# Reshaping a minibinder against an archaeal riboflavin kinase

A phenylalanine in one loop of the target lay among side chains from two of the binder's helices. The target was riboflavin kinase from a Candidatus Bathyarchaeota archaeon, and the binder was a 94-residue miniprotein. All structures and binding effects described here were predicted by computation and are not experimental findings.

Target sequence: MAERAKTNLKNHDFLTVGNFEKLICVEGRVFSGSGEGAKFTGLPWFKRQIIEVFGFTPYPGTLNLKLDEEGKRLRRVLEVNPTVIASENGYCRGKCFKARLGFIDVVVIIPEVEGYPDDMLEVVAPVNLRESFGLKDGELVVLSIVLE

Starting binder sequence: MKGLTLEEMIEIAKEIIDENPVEEIAPKLKEFLEKVIEEQDITLNEIYALLFEISEALGEFFADYPDPEETREFLKEWQKIMIEAIEMVKRKEQ

That phenylalanine was the target's F103. The binder met it, and the neighbouring strands, with helices 3 and 4. At each step, a script made substitutions in the best binder so far, called the baseline.

## Step 1: F to E at position 52

The binder's F52, in helix 3, lay against the target's V17, L23, R100, S144 and V146, and made a backbone hydrogen bond to R100. With glutamate there, the binder was predicted to hold more loosely, and the baseline stood.

E52 formed a salt bridge with R100 and a hydrogen bond to S144, but lost V146 and the backbone bond. The new polar contacts probably could not repay the cost of removing a ring and placing a charge among greasy side chains.

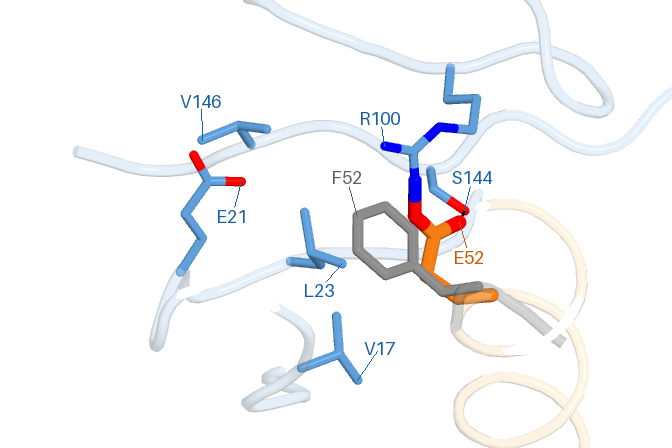
F to E at position 52 near the target's V17, L23, R100 and S144, with the old side chain gray, the new one orange and target residues blue. Here and below, any dashes link polar atoms that lie close in one sampled model; the description keeps to bonds found in a majority of the models.

## Step 2: G to T at position 59

The binder's G59, further along helix 3, only grazed the target's F103. With threonine, modelled binding dropped sharply, and the substitution was discarded.

T59 made no better contact, while the binder's F52 lost the target's V17 and its backbone bond to R100. Threonine branches at its first side-chain carbon, a shape that helices accommodate poorly, and it may have disturbed the seating of this one.

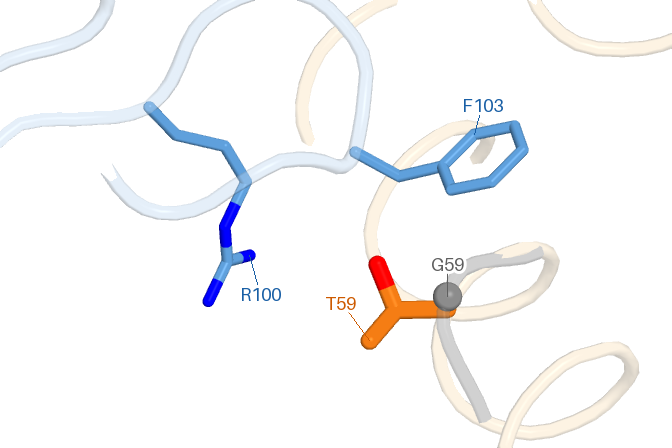
G to T at position 59, with the target's R100 and F103.

## Step 3: W to R at position 78, I to V at 86, E to D at 87

In the binder's helix 4, W78 brushed the target's G102 and F103, I86 rested on V142, and E87 had no lasting partner. The variant was predicted to be a far worse binder and was set aside.

R78 contacted G102, the shorter V86 lost V142, and D87 remained free. The binder's F52 and T71 also lost contacts. Removing hydrophobic bulk may have loosened the helices, but no single substitution could be blamed.

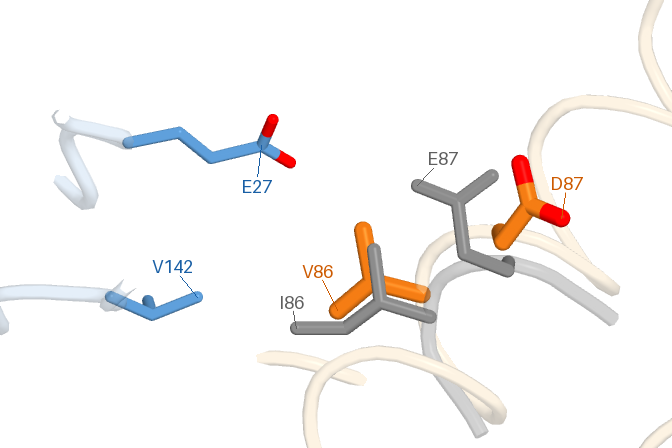
I to V at position 86 and E to D at 87, with the target's E27 and V142.

## Step 4: A to I at position 49, F to H at 52, F to Y at 62

In helix 3, the binder's A49 skimmed the target's L15 and V17, F52 covered the patch around L23, and F62 leaned on F103. Predicted engagement with the target remained about steady, so the baseline was retained.

I49 reached the target's F20, and Y62 stayed on F103. H52 gave up V17 and V146 but hydrogen-bonded to R100 and S144, while helix 4 lost some packing. Gains and losses may have cancelled, and histidine, unlike glutamate, preserved a ring at 52.

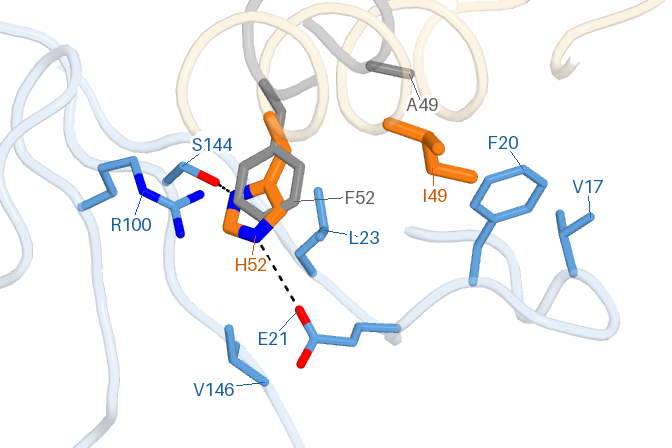
F to H at position 52 and A to I at 49, with the target's V17, F20, L23, R100 and S144.

## Step 5: N to D at position 45, G to A at 59, L to Q at 75

The binder's N45 touched the target's L15, G59 lay just beside F103, and L75, in helix 4, nestled against F103, I104 and F133. Predicted affinity stayed about the same, and none of these was adopted.

D45 traded L15 for a salt bridge to the target's K22, and A59 settled on F103. Q75 kept leucine's partners and added a hydrogen bond to the F103 backbone, although the binder's I86 and K90 lost their contacts. In this combination, position 59 tolerated a small unbranched side chain and position 75 a polar one of roughly leucine's size.

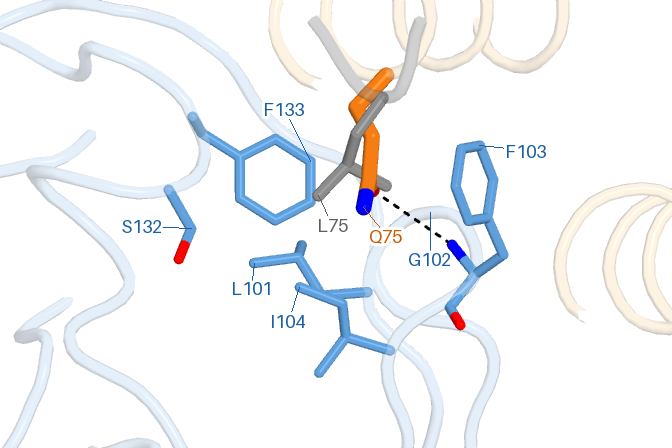
L to Q at position 75, with the target's F103, I104 and F133.

## Step 6: E to L at position 53, K to Y at 76, W to Y at 78

The binder's E53 hydrogen-bonded to the backbone of the target's G18, K76 lay across S132 and F133, and W78 sat at the edge of G102 and F103. The computed consequence was largely preserved binding, leaving the baseline in place.

L53 could not make the G18 bond, Y76 shifted to F133 and G134, and Y78 remained marginal. The binder's F52 and S55 lost their hydrogen bonds to the target's R100 and G102, so neither bond seemed indispensable. New packing elsewhere, including the binder's Q79 on the target's L135, may have compensated.

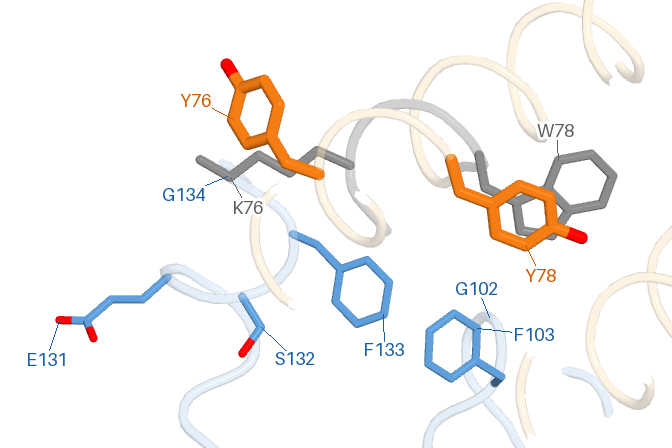
K to Y at position 76 and W to Y at 78, with the target's G102, F103, S132, F133 and G134.

## Step 7: G to K at position 59, F to M at 62, E to S at 87

The binder's G59 scarcely met the target's F103, F62 rested on it, and E87 had no steady contact. The variant was predicted to be on par with the baseline and was not kept.

K59 formed a salt bridge with the target's D105 but approached the like-charged R100, effects that may have offset each other. M62 stayed on F103, and S87 found no partner. Since a long lysine fitted at 59, threonine's difficulty was more plausibly shape than size.

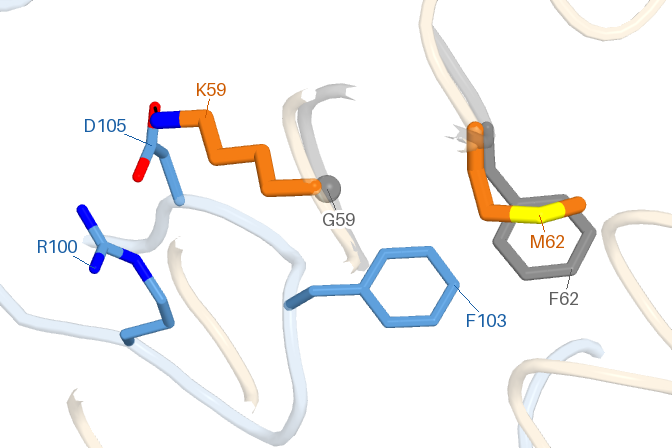
G to K at position 59 and F to M at 62, with the target's R100, F103 and D105.

## Step 8: L to P at position 75, I to R at 83, E to K at 87

In helix 4, the binder's L75 contacted the target's F103, I104 and F133, I83 lay on L140 and V141, and E87 was free. Binding dropped in the model, and the baseline was unchanged.

P75 lost I104, R83 hydrogen-bonded to the L140 backbone and touched V142, and K87 stayed free. Proline lacks the amide hydrogen a helix needs, making it a plausible cause, though a charge at 83 may also have been costly.

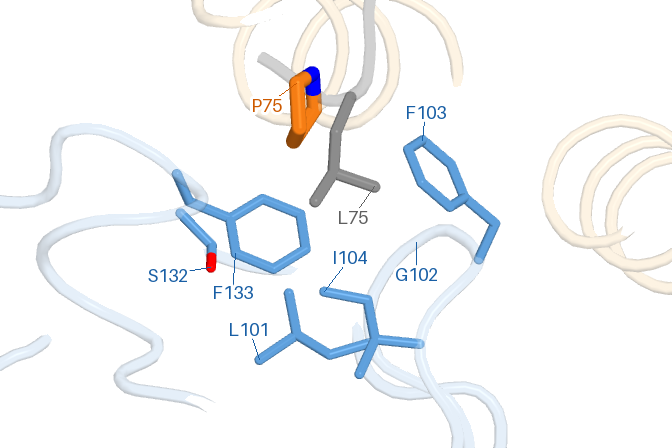
L to P at position 75, with the target's F103, I104 and F133.

## Step 9: Y to F at position 48, S to I at 55, W to K at 78

The binder's Y48, in helix 3, touched the target's C25. S55 sat against F103 and hydrogen-bonded to the G102 backbone, while W78 lightly met both. The result was expected to be a far worse binder and was rejected.

The model could not place this variant reliably, so its contacts offered no explanation. Crowding at 55 and a charge in place of the ring at 78 were both possibilities.

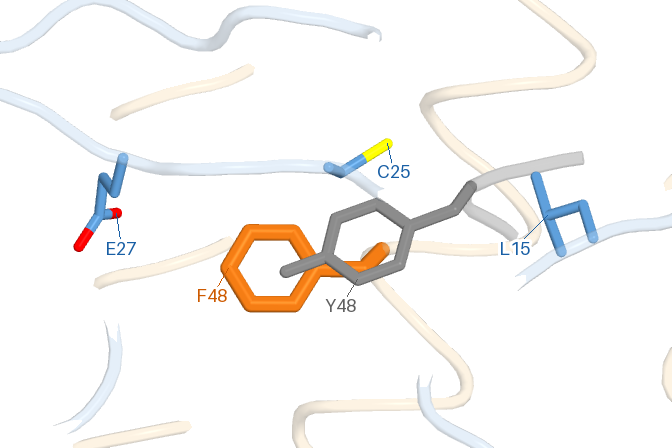
Y to F at position 48, with the target's L15, C25 and E27.

## Step 10: S to T at position 55

Here the binder's S55, beside the target's G102 and F103, was changed alone. Predicted engagement faded greatly, and serine stayed.

T55 touched both residues but lost the hydrogen bond, while the binder's F52 lost its backbone bond to the target's R100 and F74 came off F103. Step 6 had tolerated losing both bonds, so the likelier problem was an extra methyl group in a tight space. The branched isoleucine of step 9 could have met the same obstacle.

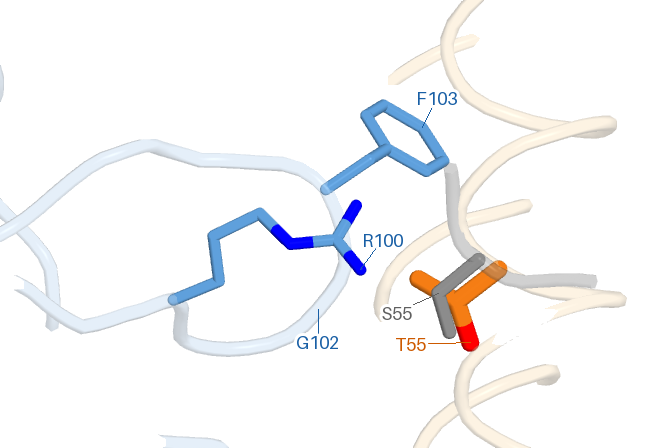
S to T at position 55, with the target's R100, G102 and F103.

## Step 11: F to Y at position 52

The binder's F52 spanned the target's V17, L23, R100, S144 and V146. With tyrosine, predicted affinity was essentially the same, and phenylalanine was retained.

Y52 reproduced all of these contacts and the backbone bond to R100. The ring apparently did the work, and the hydroxyl added little.

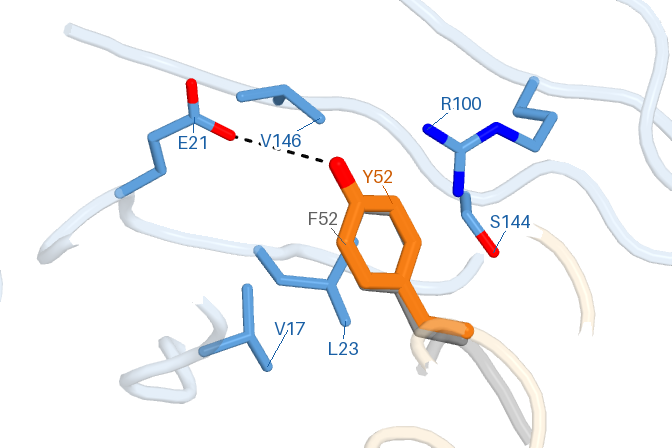
F to Y at position 52, with the target's V17, L23, R100, S144 and V146.

## Step 12: K to R at position 76

The binder's K76 lay along S132 and F133, at the end of a short target helix. The predicted consequence of arginine was strengthened binding, and this variant became the baseline.

R76 kept that packing and added hydrogen bonds to the backbone of the target's E131 and S132. A helix end leaves carbonyl oxygens unpaired, and arginine's broad guanidinium group probably served them better than lysine or tyrosine had.

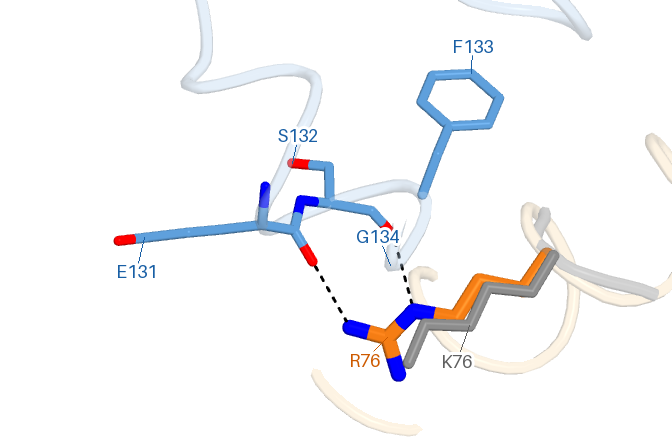
K to R at position 76, with the target's E131, S132 and F133.

## Step 13: R to K at position 72

One turn earlier in helix 4, the binder's R72 touched the target's S132. With lysine, modelled binding was on par with the new baseline, and the substitution was not adopted.

K72 kept S132 and formed a salt bridge with the target's E131. Surface salt bridges compete with water, which may explain the lack of benefit.

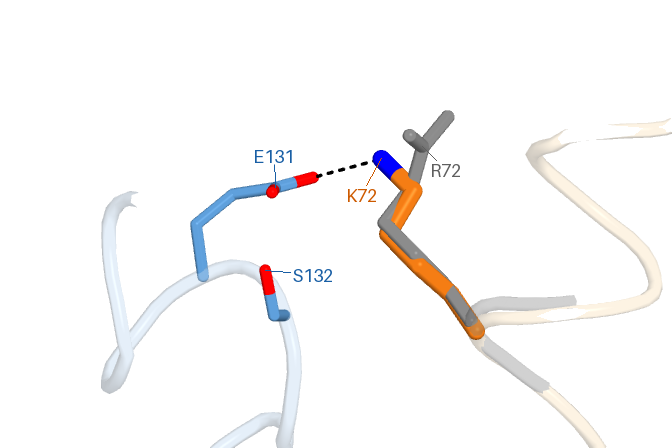
R to K at position 72, with the target's E131 and S132.

## Step 14: L to Y at position 58

The binder's L58, in helix 3, pressed against the target's F103. With tyrosine, computed binding dropped, so leucine remained.

Y58 still touched F103, but the binder's S55 and F74 no longer did, and S55 lost its bond to the target's G102. The larger ring probably crowded its neighbours away from the loop.

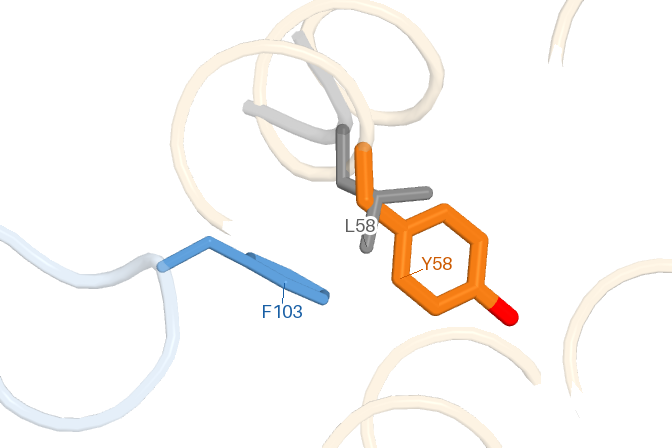
L to Y at position 58, with the target's F103.

## Step 15: R to K at position 72, Q to N at 79, I to L at 86

In the baseline's helix 4, R72 touched the target's S132, Q79 lay on F133, and I86 rested on V142. This variant was predicted to be a better binder, and all three substitutions were kept.

K72 again paired with the target's E131. N79 retained F133, reached V141 and hydrogen-bonded to the L140 backbone, while L86 covered both V142 and E27. The binder's Y48 and M82 also gained V142, and I83 gained E27. Because K72 alone had been neutral, the benefit probably involved N79, L86 or both, perhaps through a closer fit to the target's strands.

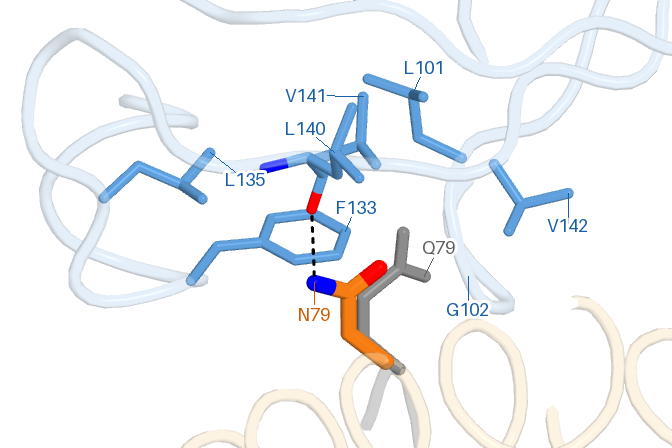
Q to N at position 79, with the target's F133, L140 and V141.

## The resulting design

The best design overall came from step 15 and differed from the start by K72, R76, N79 and L86, all in helix 4. It was predicted to bind better than the starting design, with a confidently modelled interface.

Final binder sequence: MKGLTLEEMIEIAKEIIDENPVEEIAPKLKEFLEKVIEEQDITLNEIYALLFEISEALGEFFADYPDPEETKEFLREWNKIMIEALEMVKRKEQ

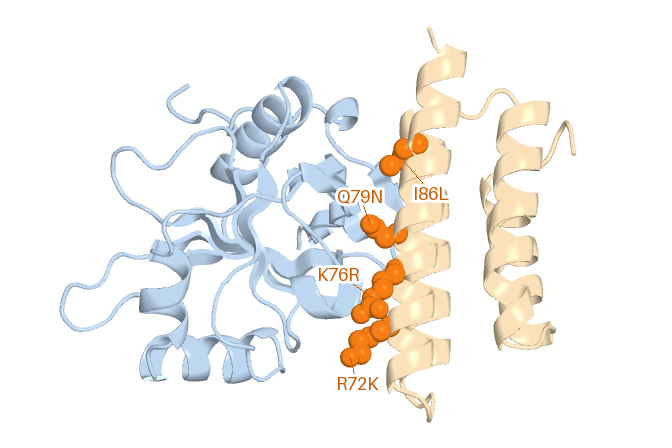
The final complex, with the target pale blue, the binder pale orange and side chains that differ from the start shown as orange spheres.

## What the predictions favored

The predictions favored a close, uncrowded fit around the target's F103, supplied by the binder's S55, L58, F62, T71, F74 and L75. Serine suited 55 and leucine 58, while 62 accepted tyrosine or methionine in combined variants. The target's patch around V17, L23 and V146 was best served by an aromatic ring at binder position 52.

Along helix 4, the favored design offered hydrogen bonds to the target's backbone, from R76 to E131 and S132 and from N79 to L140. Only R76 was shown to improve predicted binding on its own. Hydrophobic M82, I83 and L86 covered the target's strand around V142.

The models argued against glutamate at binder position 52, threonine at 55 or 59, and tyrosine at 58. Proline at 75 and a positive charge at 78 or 83 were also suspect, though seen only alongside other substitutions. No variant improved its predicted binding merely by adding a salt bridge.